Side-chain swaps in a minibinder against a DinB family protein

The starting design was a helical minibinder of 86 residues that laid its first helix across a DinB family protein from Eubacteriales.

Target sequence: MNKQQIMELYGYNDWANHKLFEAMSSLEHEEFSRNLGSSFGSMRDTLVHIVGAEELWLSRWRGEQGRTLLKAEDFPDYSTLAEHWYNFQSQMRGFLESLAEEELQEIISYKNIHGNPYSLELWKQMLHVINHSSFHRGQIVTMLRQLKKQPPSCDLVYYYLGKR

Starting design: NLYDQVRRLRFMVAILFWNVKNKRGGSLKELEKKYREFQKASEELEKDVKRLTGDKELIELLDKAEEYLEEIKEMLEELEEEEKKN

Predicted complex (target, then binder):
Amino acid sequence: MNKQQIMELYGYNDWANHKLFEAMSSLEHEEFSRNLGSSFGSMRDTLVHIVGAEELWLSRWRGEQGRTLLKAEDFPDYSTLAEHWYNFQSQMRGFLESLAEEELQEIISYKNIHGNPYSLELWKQMLHVINHSSFHRGQIVTMLRQLKKQPPSCDLVYYYLGKR
Amino acid sequence: NLYDQVRRLRFMVAILFWNVKNKRGGSLKELEKKYREFQKASEELEKDVKRLTGDKELIELLDKAEEYLEEIKEMLEELEEEEKKN
């Protein structure tokens, strides 16, 4: 994959997250936090995991040490999480813009949350983040339907077709 | 660009909507200040979108933000009345 393709997918990822946050702004606090039986229980916890994973991966690519996953208890309110994500997205965008084409093929080592070492090409790690966030957004879409709410239309094809 | 500005405004308005609806995010005075700032920003942005582009989809996105701002205004007026009773 080349830089232009990666930047398009990250533009998609921001677009999809943005639509999801907007759709959830109408939720009652209790609905946002309700355990609906998903992998992380609630929409809140799932969304914290999406944002936290994106931040953790970016910290690895920037060579930052000691970053851990975000904790759901630090984000009891939708608004606190939404503001946190909004401020974060500019950091990811800045990293992508500064990235040189040849860096995508470089093997970047990292340690998982248990301290186990791994190595992969940077572009594969970046693609993993897109896939991981899309997977968990699907869980949130399901939870919105369980609450009888209309989920946003955030499939990749709509982004490429110019939907806003 | 104007598209990014519209999306930013809509996101900020969505946050304010949730805060006012759920009685979170600060004092009534602080929430009213944010409402006034976003209302002014929306009016200015609407003029720029209509004047410079005429993009119907972008105008529709702004119209939805204005709908939320109207709901926010109504909720803030209700909260203000509640405070006056004390």

On binder helix 1, F11 sat among target H18, F21, A82, W85 and Y86, while binder W18 lay against target S25, H29, D77 and Y78. The following loop reached target D77, and helix 3 touched the target's terminal R164. All structures and binding effects described here came from model predictions, and experiments might show something different.

1. The swap A14E changed a helix 1 alanine that grazed target S25 and Y78. It was predicted to be strongly deleterious, and the starting design remained the current lead. The glutamate hydrogen-bonded to target H18 but pressed against target E22, and binder R7 lost its hold on target H18. Repulsion between the two carboxylates probably outweighed the new bond.

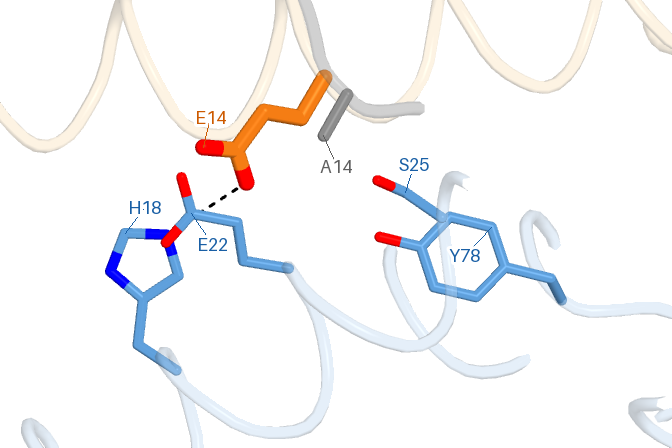
A14E with target H18, E22, S25 and Y78, showing the old side chain in gray, the new one in orange and target residues in blue. Throughout, dashed lines are the polar contacts of just the one model drawn; the description keeps to bonds found in a majority of the models.

2. This design combined F17R, R36E and L61M. F17 on helix 1 had rested on target S26, R36 on helix 2 had no lasting partner, and L61 on helix 3 had met target R164. Predicted to be beneficial, the set became the current lead. R17 and M61 only brushed the target and E36 stayed clear, but binder Y68 gained a hydrogen bond to target E22. That bond may have helped, though no single swap could be credited.

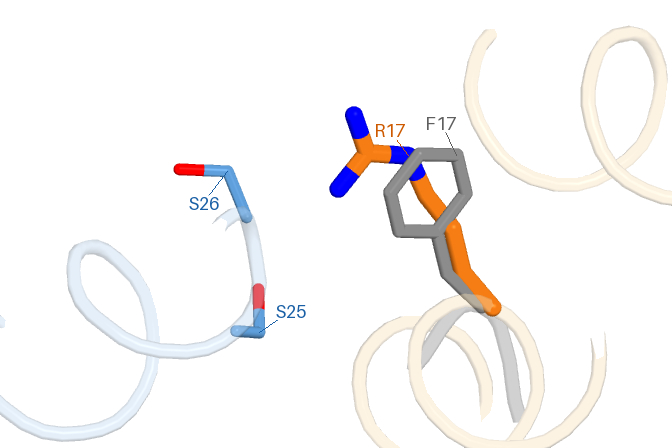
F17R beside target S25 and S26.

3. I15W, K64T and Y68K came together. I15 on helix 1 had lain against target S79, A82 and E83; on helix 3, K64 had skimmed target E22 and Y68 had bonded to it. The design was predicted to be deleterious and was dropped. The tryptophan hydrogen-bonded to target S79 but left target A82 and E83, T64 made no steady contact, and K68 lacked the tyrosine's bond. Lost packing or the lost bond could have been responsible.

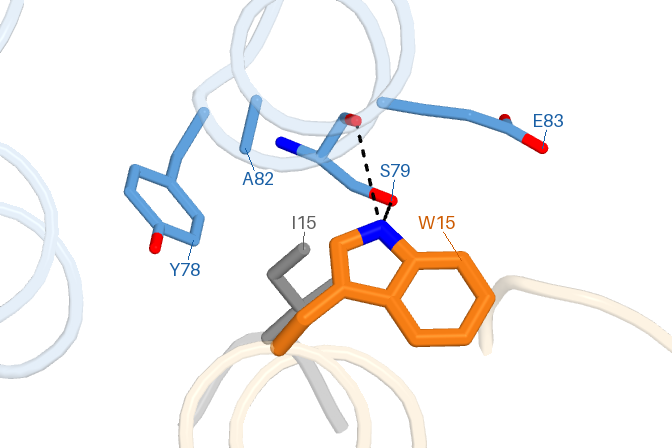
I15W with target Y78, S79, A82 and E83.

4. Q5E altered a helix 1 residue with no stable target contact. Its predicted effect was neutral, and it was not kept. The glutamate found no partner either, which probably explained the result, although binder N22 gained a bond to the backbone of target L27.

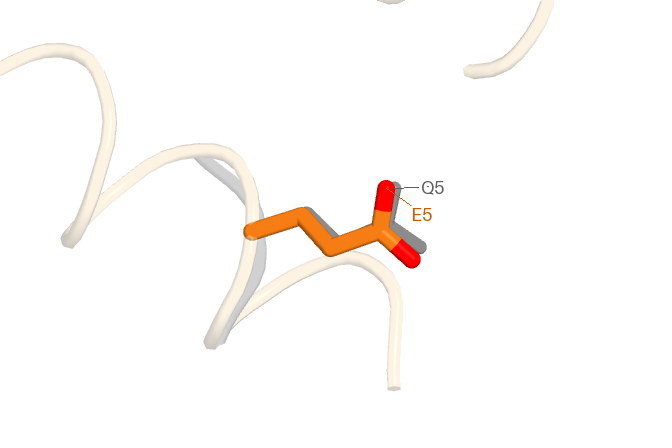
Q5E, with no target residue near enough to draw.

5. M12Y replaced a helix 1 methionine that leaned on target Y86. The swap was predicted to be neutral, so M12 stayed. Tyrosine leaned on the same ring, apparently adding little to what methionine supplied.

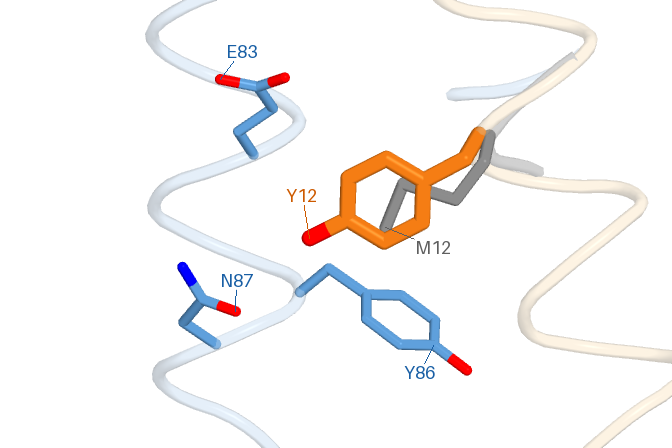
M12Y near target E83, Y86 and N87.

6. R7Q changed a helix 1 arginine that formed a salt bridge with target D14 and lay against target H18. The prediction was neutral, leaving the current lead in place. Glutamine kept only the histidine contact, suggesting that the salt bridge contributed little.

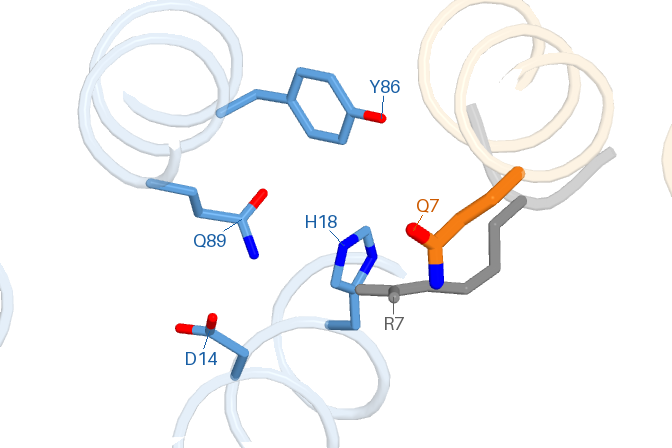
R7Q with target D14, H18, Y86 and Q89.

7. F11Y, N19Q and R24M were made at once. F11 had filled its largely aromatic pocket, N19 on helix 1 had hydrogen-bonded to target S79, and loop residue R24 had paired with target D77. Together they were predicted to be deleterious, and none was retained. Y11 kept the packing and bonded to the backbone of target A82, while Q19 and M24 touched their partners without the hydrogen bond or salt bridge. Those losses, or a hydroxyl in the pocket, may have been the cost.

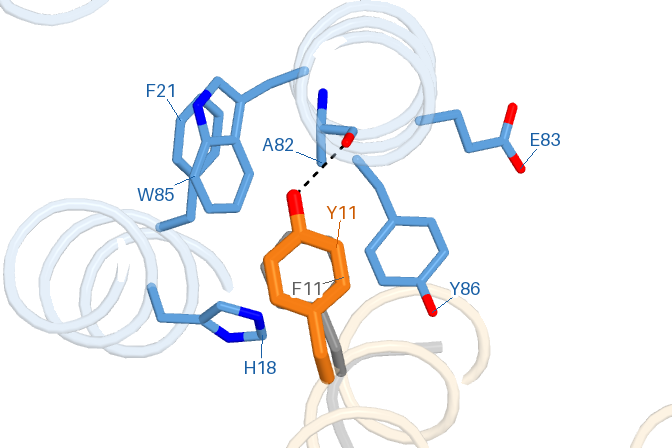
F11Y among target H18, F21, A82, W85 and Y86.

8. A14L replaced the alanine, which in the current lead lightly touched target E22 and S25. This swap was predicted to be beneficial and was carried forward. Leucine packed against both residues, and binder R17 gained a hydrogen bond to target S25, although binder R7 let go of target D14 and H18. The site seemed to reward extra bulk, provided it brought no negative charge.

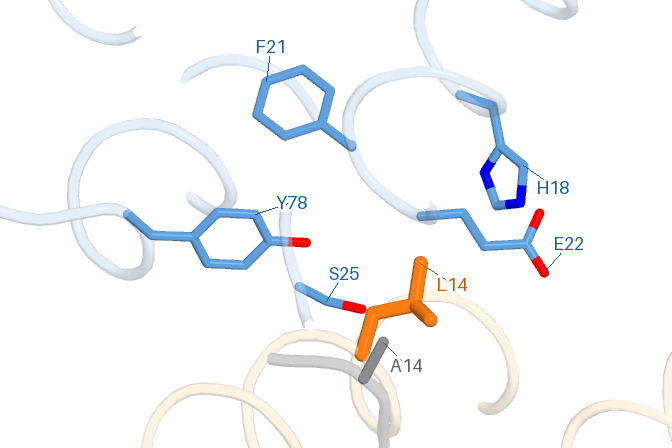
A14L with target H18, F21, E22, S25 and Y78.

9. Y68R exchanged the helix 3 tyrosine that both lay against target E22 and hydrogen-bonded to it. A strongly deleterious effect was predicted, and Y68 stayed. Despite its complementary charge, arginine made no lasting target contact, and binder R17 lost its packing against target S25 and S26. The rigid ring probably positioned a hydrogen-bond donor better than a flexible chain could.

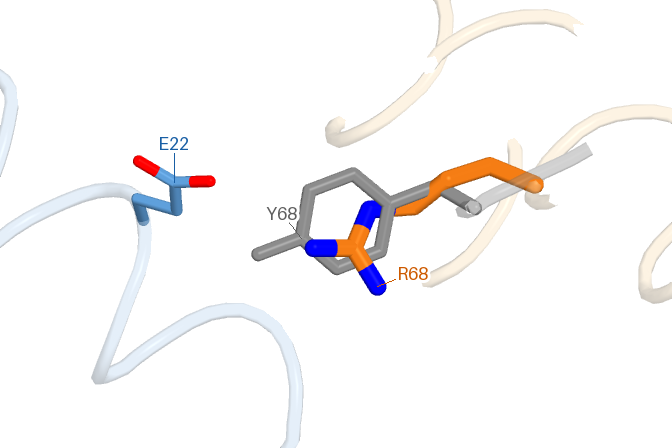
Y68R and target E22.

10. K64R changed the helix 3 lysine at the fringe of target E22. It was predicted to be neutral and was not adopted. Arginine formed a salt bridge with that glutamate, but the attraction may only have offset the cost of shedding water and fixing a long side chain.

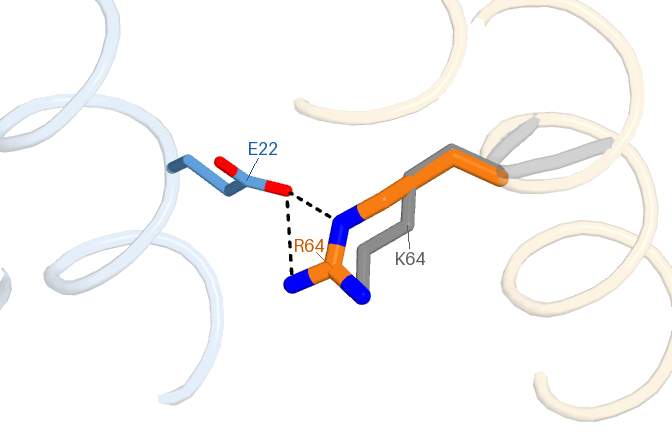
K64R and target E22.

11. This design carried R7K, F11Y and Y68W. R7 had sat near the like-charged target R93, F11 in its pocket, and Y68 on target E22. The combination was predicted to be deleterious and was set aside. K7 paired with target D14 while staying near target R93, Y11 hydrogen-bonded to target W85 and Q89, and W68 kept the bond to target E22. Binder M12 came away from target Y86, so disturbed packing may have outweighed the added polar contacts.

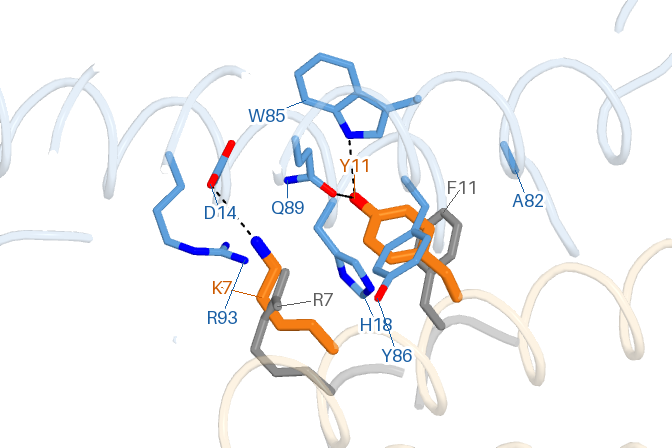
F11Y and R7K with target D14, H18, W85, Y86, Q89 and R93.

12. R17I replaced the arginine that hydrogen-bonded to target S25 and lay along target S25 and S26. The prediction was deleterious, so R17 remained. Isoleucine only just reached target S25. These serines appeared to suit a long side chain with a polar tip.

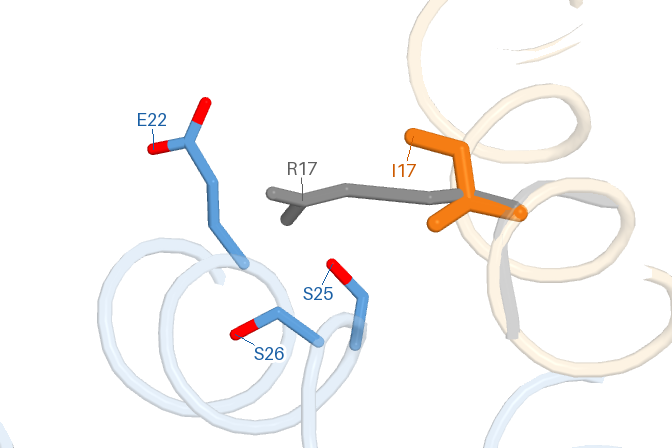
R17I near target E22, S25 and S26.

13. R10H changed a helix 1 arginine resting on target H18. The design was predicted to be beneficial and became the current lead. Histidine hydrogen-bonded to target H18 and packed against target E22. Its compact ring probably fitted these residues, a helical turn apart, better than arginine did.

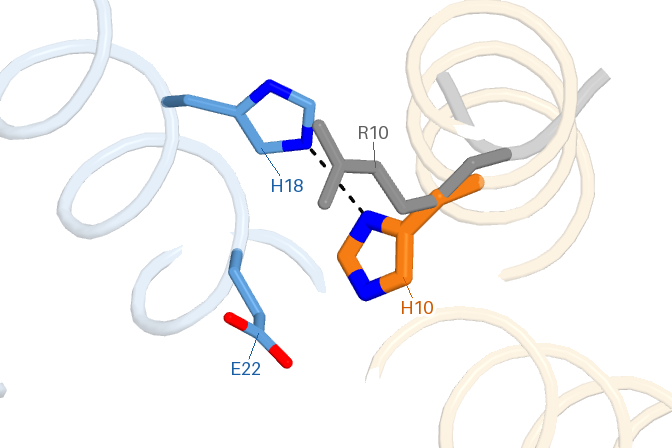
R10H with target H18 and E22.

14. N22R altered a helix 1 asparagine that bonded to the backbones of target L27 and H29 and nestled against target E28 and H29. Predicted to be deleterious, it was discarded. Arginine kept the first bond and gained a salt bridge to target E28, but lost target H29, while binder L14 and I15 each lost some packing. The short amide seemed better matched to this stretch of backbone.

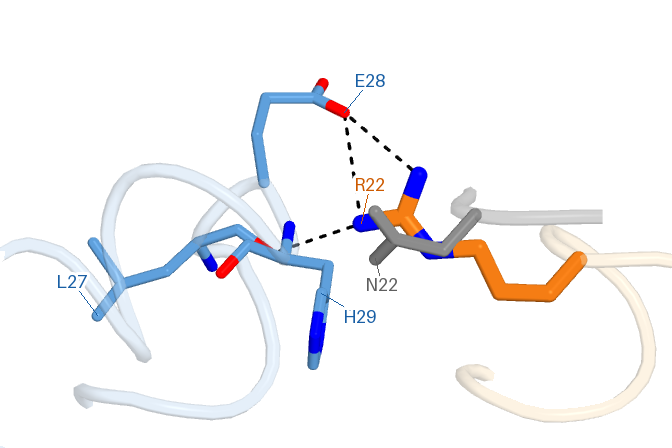
N22R beside target L27, E28 and H29.

15. M12L, R24L and K64E were combined. M12 had touched target Y86, R24 had formed a salt bridge with target D77, and K64 had grazed target E22. The result was predicted to be strongly deleterious, and the current lead stood. L12 lost contact, L24 touched target D77 without charge pairing, and E64 brought a negative charge near target E22. Each was a plausible cost, but their shares could not be separated.

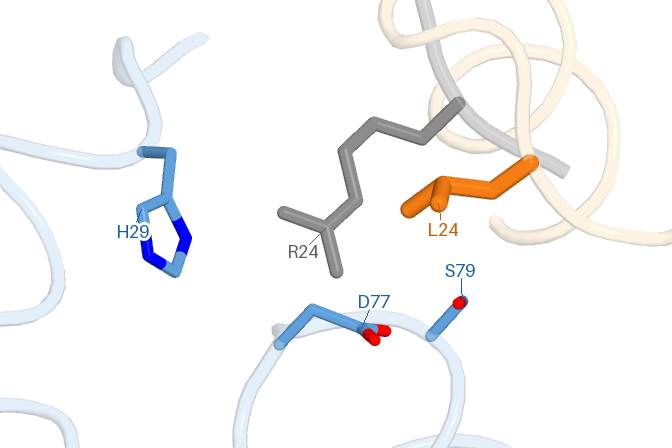
R24L with target H29, D77 and S79.

16. F11Y was made alone, at the ring enclosed by target H18, F21, A82, W85 and Y86. It was predicted to be deleterious, and F11 was kept. Tyrosine hydrogen-bonded to target H18 and W85 but left target A82, and binder R8 and H10 also lost contacts. Accommodating the hydroxyl probably cost more than its bonds returned, consistent with both earlier designs containing this swap.

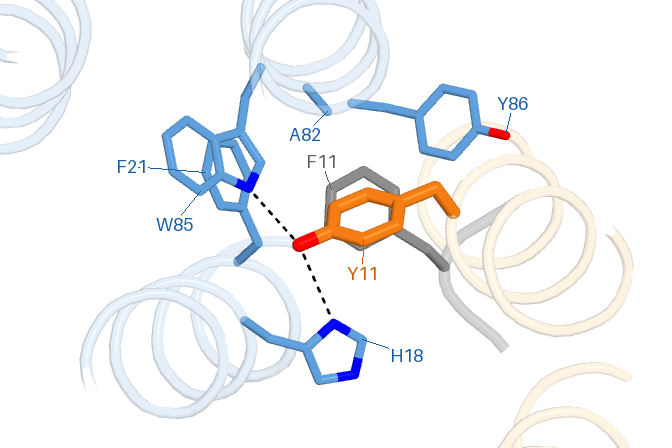
F11Y among target H18, F21, A82, W85 and Y86.

17. Y3W enlarged a residue early in helix 1 that brushed target K163. The effect was predicted to be neutral, and Y3 stayed. Tryptophan brushed target R164 instead, suggesting that the position was too peripheral for ring size to matter.

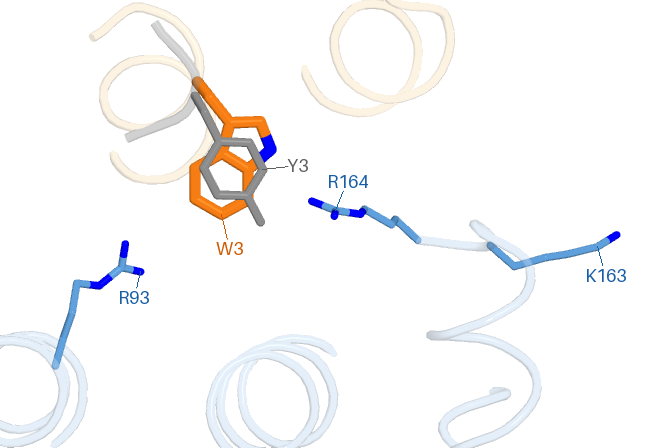
Y3W near target R93, K163 and R164.

18. R8F replaced a helix 1 arginine that met target Y86 through packing and a backbone hydrogen bond. With a neutral prediction, it was not taken up. Phenylalanine preserved both contacts, which apparently did not need the charge.

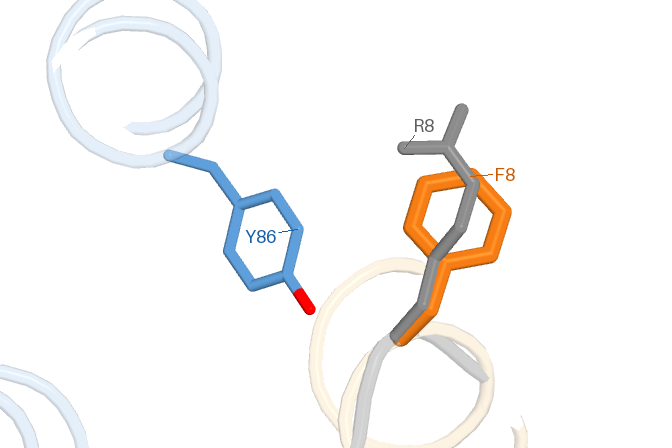
R8F beside target Y86.

The best design overall was design 13, carrying R10H, A14L, F17R, R36E and L61M. Together these swaps were predicted to be strongly beneficial relative to the start, and the interface was modelled with confidence.

Final design: NLYDQVRRLHFMVLILRWNVKNKRGGSLKELEKKYEEFQKASEELEKDVKRLTGDKELIEMLDKAEEYLEEIKEMLEELEEEEKKN

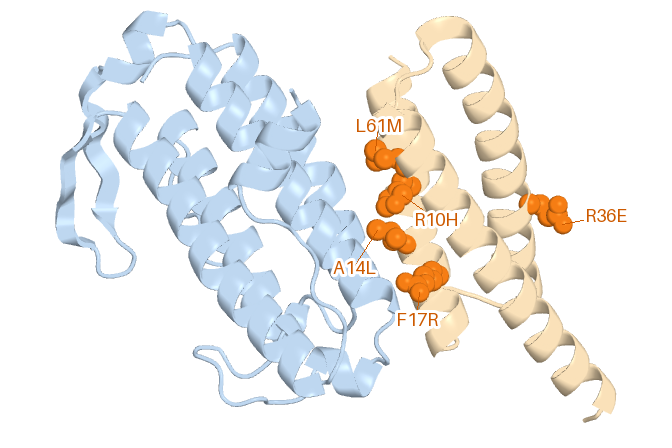
The final complex, with the target in pale blue, the binder in pale orange and side chains that differ from the start as orange spheres.

Against this target, the predictions favored a nonpolar core on binder helix 1: F11 in the aromatic pocket, L14 against target E22 and S25, and I15 over target A82. Binder W18 also made broad contact, though it was never varied. Around that core they favored polar side chains of suitable reach: H10 at target H18, R17 at target S25, N22 on the backbone of target L27 and H29, and Y68 from helix 3 at target E22. Binder N19 and R24 supplied a hydrogen bond and a salt bridge, but like I15 they were changed only alongside other residues. Single swaps at binder positions 3, 5, 7, 8, 12 and 64 made little difference.

The predictions disfavored acidic side chains near target E22, a hydroxyl on binder position 11, isoleucine at 17, and arginine in place of N22 or Y68. An added hydrogen bond or salt bridge was often not enough, and the single swaps that improved predicted binding both added uncharged packing against target E22.